Mutating a helical minibinder against human Mucin-6

The target was a segment of human Mucin-6 (MUC6), with this sequence: GHCSLEGGSFVTTFDARPYRFHGTCTYILLQSPQLPEDGALMAVYDKSGVSHSETSLVAVVYLSRQDKIVISQDEVVTNNGEAKWLPYKTRNITVFRQTSTHLQMATSFGLELVVQLRPIFQAYVTVGPQFRGQTRGLCGNFNGDTTDDFTTSMGIAEGTASLFVDSWRAGNCPAALERETDPCS

The starting design was a 112-residue minibinder: DIREEVKKLLEEARKLIEEAKKAGDLEAVRLLFEAVWTLFEALKTGDPEKISEALLKVSEALIEAAEKLGDPEAVEKLLEAQELLRKALEENNPELIKEAIKLIKEAAELLG

Computed backbone of the complex, before any changes:
């Protein structure tokens, strides 16, 4: 399964459902019982310098009971707040520089993250087949059916991306949310 | 009966999720989202064993929050609830599940 976070807050789910949103928050990208130690992948979005209503990805966070790995657009990788030299290994996770512009987080539990640092900060999530039907968050539920990919954090399938994305906010976000209009969309 | 008590617990969990967001506590938000999802899925099955397992996960999430806040009364209630849930799983006793839910709700109210 493949999920992508590209450009001006464009997301393509594990079931290939594309959508766009405008938000400045930390969001739950992926949770699954297949992630050890209650792991979650999170995406951090902030206002872009191009348009006042546009937002873009600025960091990806892997958070579990043992680790808080942050890969940010400033090209620094931290775990639990401490900067790490690459390649960086834990028991189950390796973070390394794939190319001069790409970092990769490989895991023993079927999650793979590739982060493009330049020219635009983007992220690509790959999960193994054991995750099928067992994911939730902005990357959808990976069940082969796009009609319920917009399932909220309270288990409700929505028809609009904005309500779905809003339900997956995990941070203290300003009241000005993804419903602000973007004249370019 | 158990279904209605779980619904009341889910409302308390929803309030705690919003409080954790306001506090910037990503750890708490992550654990609460996973616990709520697990509990919703368990309710769909109607299976007391799955409901008990989900409530154990809710209790774990709330213990993490209670320890950060330094609320030993909430921690004690949650540990007691976990013991009741483990016993309910061993004995197939749904009354122990109901009692555990009450303790979890009381702990959630202390934390909110």
């Amino acid at each position: 399964g493949h999920c992508s976070l590209e450009g001006g807050s464009f997301v393509t789910t594990f079931d290939a459902r594309p959508y766009r949103f405008h938000g400045t928050c930390t969001y739950i990208l992926l949770q699954s019982p297949q992630l050890p130690e209650d792991g979650a992948l999170m995406a951090v979005y902030d206002k872009s310098g191009v348009s006042h209503s546009e937002t873009s990805l600025v960091a990806v966070v892997y958070l579990s009971r043992q680790d808080k790995i942050v890969i940010s657009q400033d090209e620094v990788v931290t775990n639990n707040g401490e900067a790490k030299w690459l390649p960086y290994k834990t028991r189950n996770i390796t973070v390394f520089r794939q190319t001069s512009t790409h970092l990769q987080m490989a895991t023993s539990f079927g999650l793979e993250l590739v982060v493009q640092l330049r020219p635009i900060f983007q992220a690509y999530v790959t999960v193994g087949p054991q995750f099928r039907g067992q994911t939730r968050g902005l990357c959808g539920n990976f069940n082969g059916d796009t009609t319920d990919d917009f399932t909220t954090s309270m288990g409700i399938a929505e028809g609009t991306a904005s309500l779905f994305v809003d339900s997956w906010r995990a941070g203290n976000c300003p009241a000005a949310l993804e419903r602000e209009t973007d004249p370019c969309s | 009966d158990i279904r209605e008590e779980v619904k009341k617990l889910l409302e308390e969990a929803r309030k705690l999720i919003e409080e954790a967001k306001k506090a910037g506590d990503l750890e708490a938000v992550r654990l609460l989202f996973e616990a709520v999802w697990t509990l919703f899925e368990a309710l769909k099955t109607g299976d007391p064993e799955k409901i008990s397992e989900a409530l154990l996960k809710v209790s774990e999430a709330l213990i993490e929050a209670a320890e950060k806040l330094g609320d030993p009364e909430a921690v004690e209630k949650l540990l007691e609830a976990q013991e009741l849930l483990r016993k309910a799983l061993e004995e197939n006793n749904p009354e122990l599940i109901k009692e555990a839910i009450k303790l979890i709700k009381e702990a959630a109210e202390l934390l909110g």

All structures and outcomes described here were predicted by a model, not measured in an experiment.

The binder rested mainly on its second helix. Its L26, E27 and R30 gathered around target L63, while V29 touched target A170. Binder F33 lay against target I28, S153 and W168, W37 against target P33 and R136, and V36 and F40 against target M154. From helix 1, K21 reached the target's R169–N172 loop, and helix 3 formed salt bridges with target D38 and R65.

Each variant was built on the best design so far, called the baseline. Mutations always refer to the binder.

1. Per the model, K21S with E27V probably lowered affinity for the target. Binder K21 had hydrogen-bonded to the backbone of target R169, and E27 had leaned on target L63. The variant could not be placed reliably, so its new contacts were uncertain and neither mutation could be blamed alone. The starting design remained the baseline.

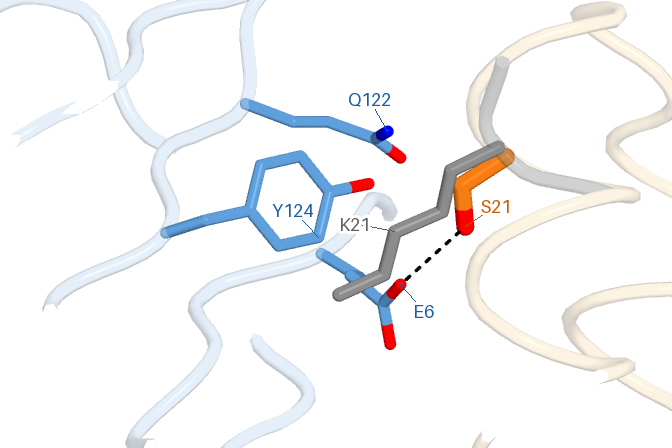
K21S with the old binder laid onto the new pose, showing the old side chain in gray, the new one in orange, and target E6, Q122 and Y124 in blue. Only one of the repeated predictions is pictured each time, with dashes for its possible hydrogen bonds; the text counts only contacts that most of the models share.

2. With V29I and F40I, the predicted strength of binding grew greatly. Both helix 2 positions kept their partners, target A170 and M154 respectively, while binder K21 lost its hydrogen bond to target R169 and its packing against A170. Isoleucine may have fitted one or both nonpolar sites better, although the contacts did not explain so large a gain. The pair entered the baseline.

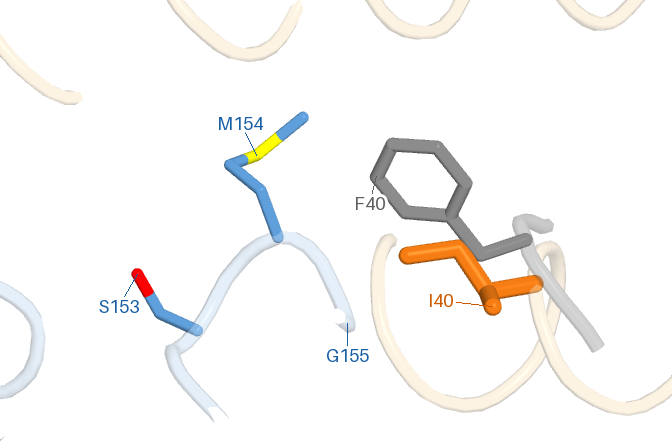
F40I beside target S153, M154 and G155.

3. Between the baseline and the variant carrying I29V and E41L, the better predicted binder was the baseline. Valine still touched target A170, but leucine lost the faint contact E41 had made with target R136. Binder W37 also shifted from target P33 and Q134 toward T151 and S153. Removing an acid near an arginine may have hurt, though this was not tested separately. Both mutations were dropped.

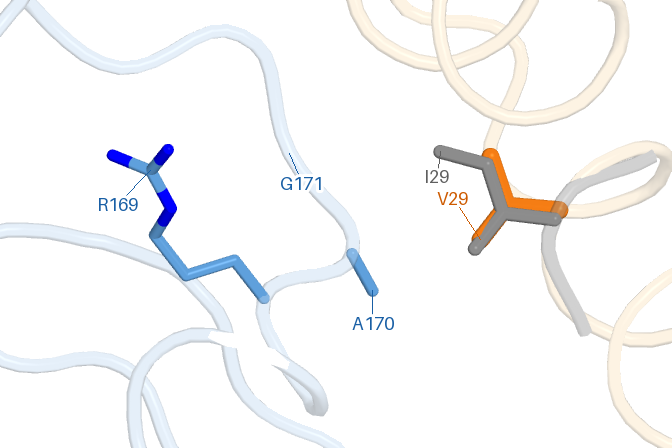
I29V beside target R169, A170 and G171.

4. According to the model, combining R14M, K21W, R30Y, E34Y and I40Y probably cut affinity sharply. The old residues had touched target M154, R169 and D38, among others, with binder R30 hydrogen-bonding to target Q31 and D38. No trustworthy arrangement emerged for the variant. So much added aromatic bulk may have crowded the interface, and the baseline stood.

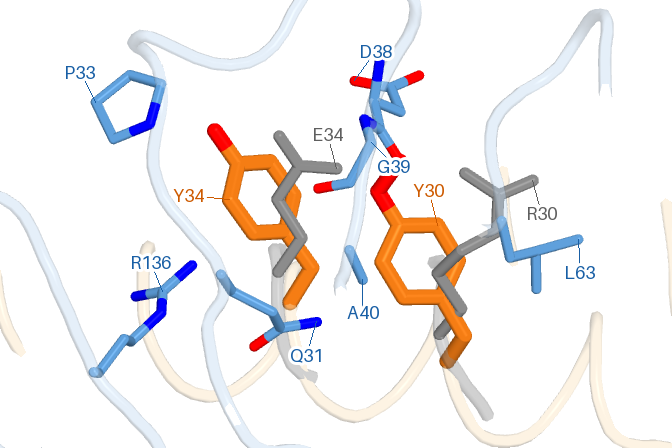
R30Y and E34Y with target Q31, P33, D38, G39, A40, L63 and R136.

5. For the variant with L10I, E27T, I29V, E34Q and V58L, computed binding strengthened. E34Q removed a negative charge beside target D38, plausibly easing repulsion, though the credit belonged to the group. Binder T27 only grazed target L63, V29 stayed on target A170, and positions 10 and 58 still made little or no contact. Binder W37 gained packing against target Q31 and S32. All five mutations were carried forward.

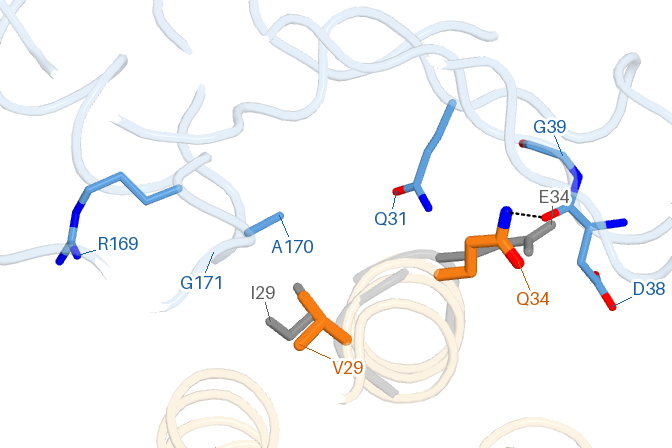
E34Q and I29V with target Q31, D38, G39, R169, A170 and G171.

6. Of the baseline and the variant with K21N and T27F, neither was predicted to bind better. Asparagine kept the hydrogen bond to the backbone of target R169 and added one to G171, while phenylalanine packed more fully against target L63. Losses elsewhere, including binder R30's contact with target M42, may have offset these gains. Neither mutation was kept.

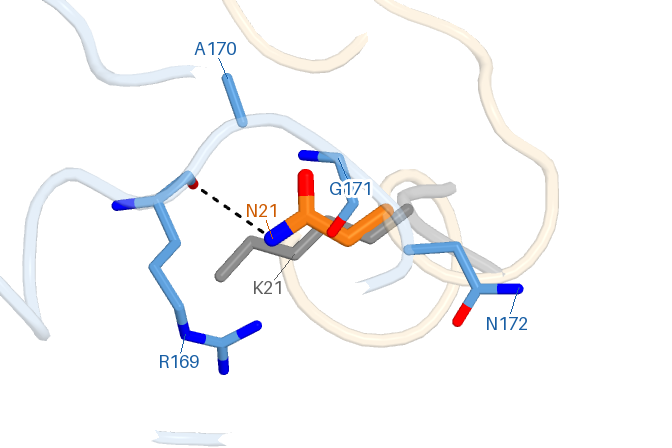
K21N beside target R169, A170, G171 and N172.

7. Per the model, K21M with F33Y probably did not alter affinity. Methionine gave up lysine's hydrogen bond but lay along target R169, A170 and G171 without a repelling charge. Tyrosine preserved the ring's packing and added hydrogen bonds to the backbone of target S167 and R169. Polar groups must shed water to form such bonds, which may have limited the benefit. The baseline was unchanged.

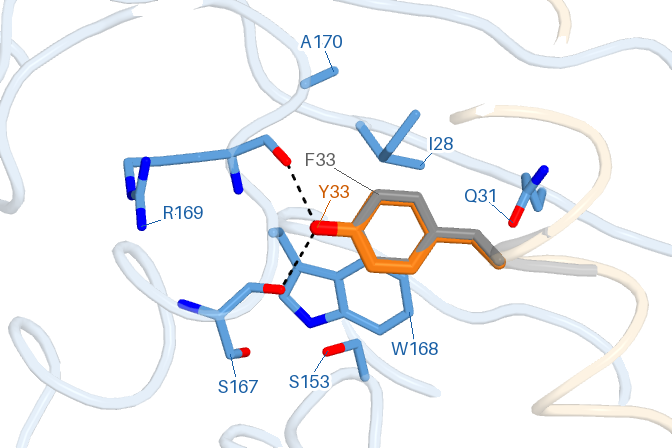
F33Y among target I28, Q31, S153, S167, W168, R169 and A170.

8. With E18L and T27Q, the modelled strength of binding grew slightly. Where threonine had only brushed target L63, the longer glutamine packed against it and hydrogen-bonded to the backbone of target S64. Binder R30 also gained a bond to the backbone of target E37. Position 18 had no lasting contact either way, making T27Q the likelier contributor. Both joined the baseline.

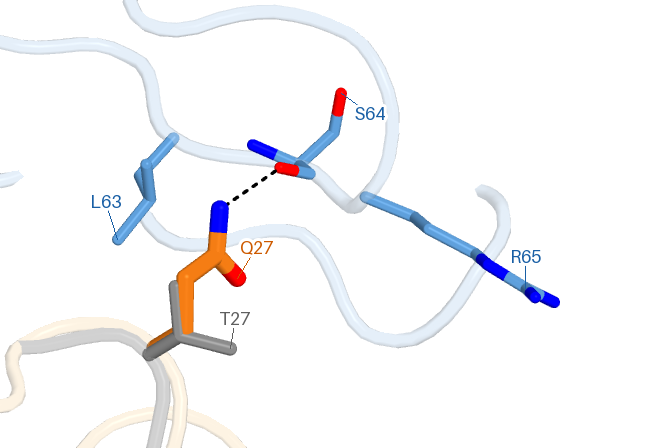
T27Q beside target L63, S64 and R65.

9. Between the baseline and the variant with I17V and L18E, the model found no better binder. Neither helix 1 position held a steady contact with the target before or after mutation, which fitted the even result and suggested that L18 had contributed little. The baseline was retained.

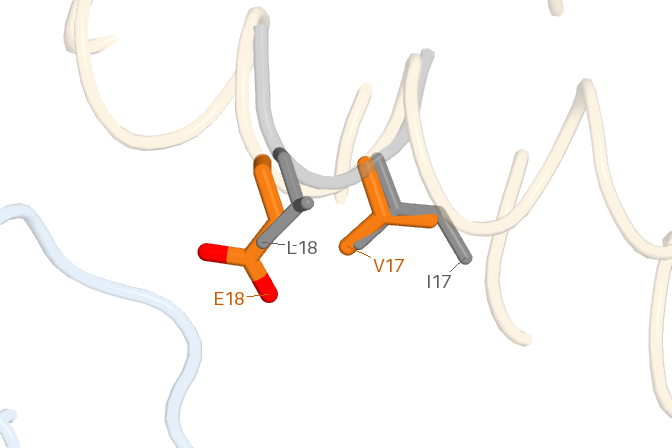
I17V and L18E, with no target residue near enough to be drawn.

10. In the model, K21D probably lowered affinity by a large margin. An acid might have seemed a natural partner for target R169, but no salt bridge formed. Aspartate touched target G171 and bonded to the backbone of N172, while losing lysine's hold on R169 and A170. Binder L26 also left target A170, and V36 left target M154. The short, charged side chain apparently suited this loop poorly, and it was discarded.

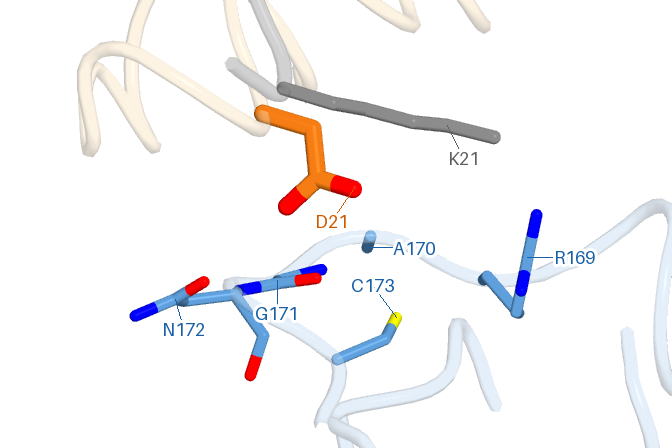
K21D beside target R169, A170, G171, N172 and C173.

11. For the variant with L18E and V36L, predicted binding became slightly stronger. Valine had touched target M154, and the longer leucine reached target S153 as well. Position 18 again made no steady contact, so fuller packing at position 36 was the more plausible cause. This variant became the baseline.

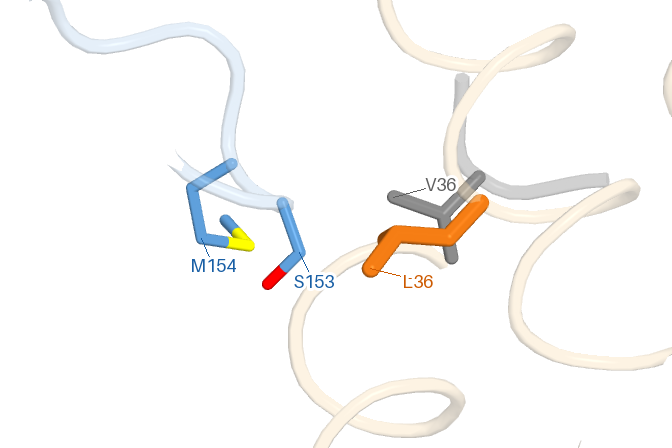
V36L beside target S153 and M154.

12. Of the baseline and the T38M variant, neither was expected to bind more tightly. Although position 38 lay on helix 2, neither threonine nor methionine engaged the target consistently. Binder L31 and K57 gained packing against target D38 and binder R30 lost it against target G39, with no evident net effect. T38 stayed.

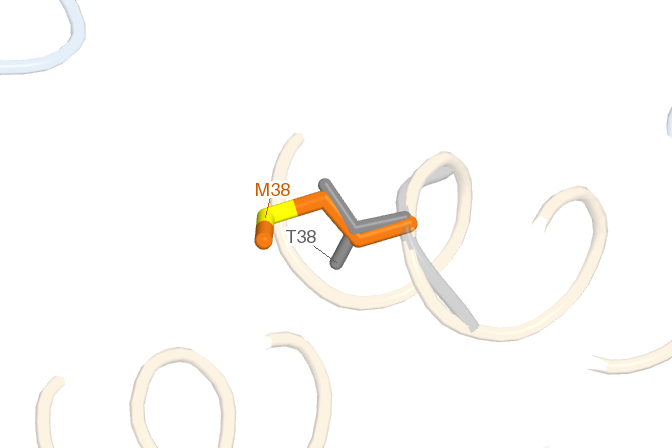
T38M, with no target residue close enough to be shown.

13. Per the model, A13S with Q34N probably left affinity where it was. Asparagine kept glutamine's packing against target D38 and added a hydrogen bond to its backbone, while position 13 stayed out of contact. However, binder L36 lost target S153 and M154, and L26 lost target A170, possibly cancelling the gain. The variant was set aside.

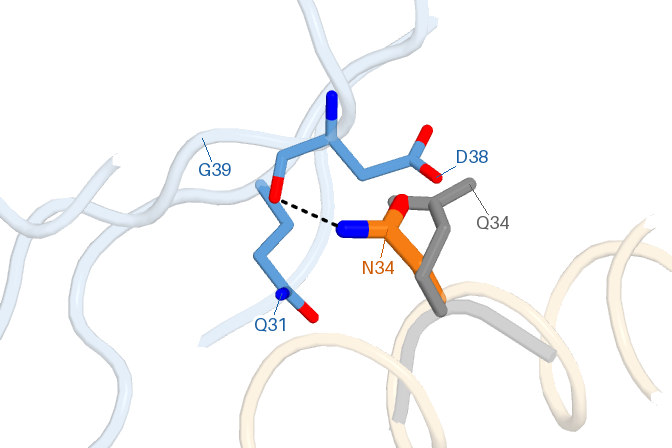
Q34N beside target Q31, D38 and G39.

14. With R14M and L36V, the computed strength of binding persisted. Methionine lay against target M154 as arginine had, suggesting that this contact needed no charge. Valine lost target M154 and only skimmed S153, while binder E64 gained a salt bridge with target R65. Any advantage of L36 therefore seemed small or dependent on its neighbors. The baseline did not change.

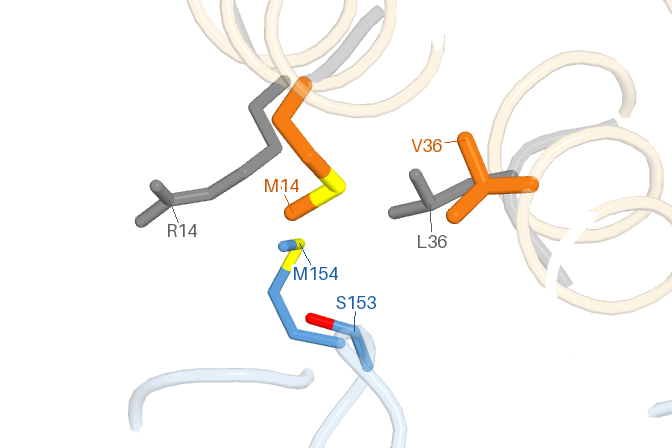
R14M and L36V beside target S153 and M154.

15. Of the baseline and the R30H variant, the stronger binder in the model was the baseline. Arginine had stretched from the backbone of target E37 and D38 across to L63 and S64. Histidine kept target D38 and A40 and added a hydrogen bond to Q31, but lost E37, G39, L63 and S64. Binder I10 and R14 also came away from target M154. The compact ring probably lacked the necessary reach, and R30 was kept.

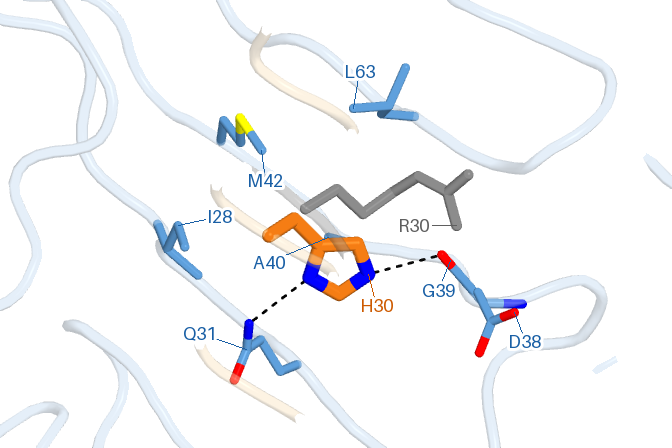
R30H among target I28, Q31, D38, G39, A40, M42 and L63.

The best design overall was variant 11: DIREEVKKLIEEARKLIEEAKKAGDLQAVRLLFQALWTLIEALKTGDPEKISEALLKLSEALIEAAEKLGDPEAVEKLLEAQELLRKALEENNPELIKEAIKLIKEAAELLG

It differed from the start by L10I, E27Q, E34Q, V36L, F40I and V58L. It was predicted to bind far better than the starting design, and its interface was modelled with confidence.

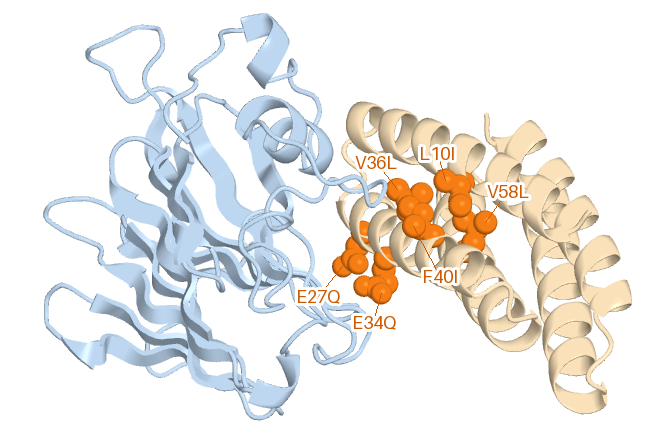
The final complex, with the target in pale blue, the binder in pale orange, and the side chains that differ from the start as orange spheres.

For this target, the predictions favored an interface carried by helix 2, with support from binder position 21. Single mutations gave the clearest lessons. Position 30 did better with a long arginine spanning target E37 to S64 than with histidine, and position 21 did far better with lysine than with aspartate. Asparagine and methionine at 21, each tested alongside another mutation, were tolerated, so contact with the target's R169 loop seemed to matter more than positive charge.

The remaining preferences were inferred from grouped mutations and persistent contacts. The favored designs kept aromatic residues at binder positions 33 and 37, leucine at 26, and valine or isoleucine at 29 against target A170. Aliphatic side chains at 36 and 40 covered target M154, while neutral glutamines replaced acids at 27, beside target S64, and at 34, beside target D38. The predictions argued against shortening R30, placing aspartate at 21, or adding several bulky aromatics at once. Extra hydrogen bonds did not reliably help, and variants that changed only positions without target contact made little predicted difference.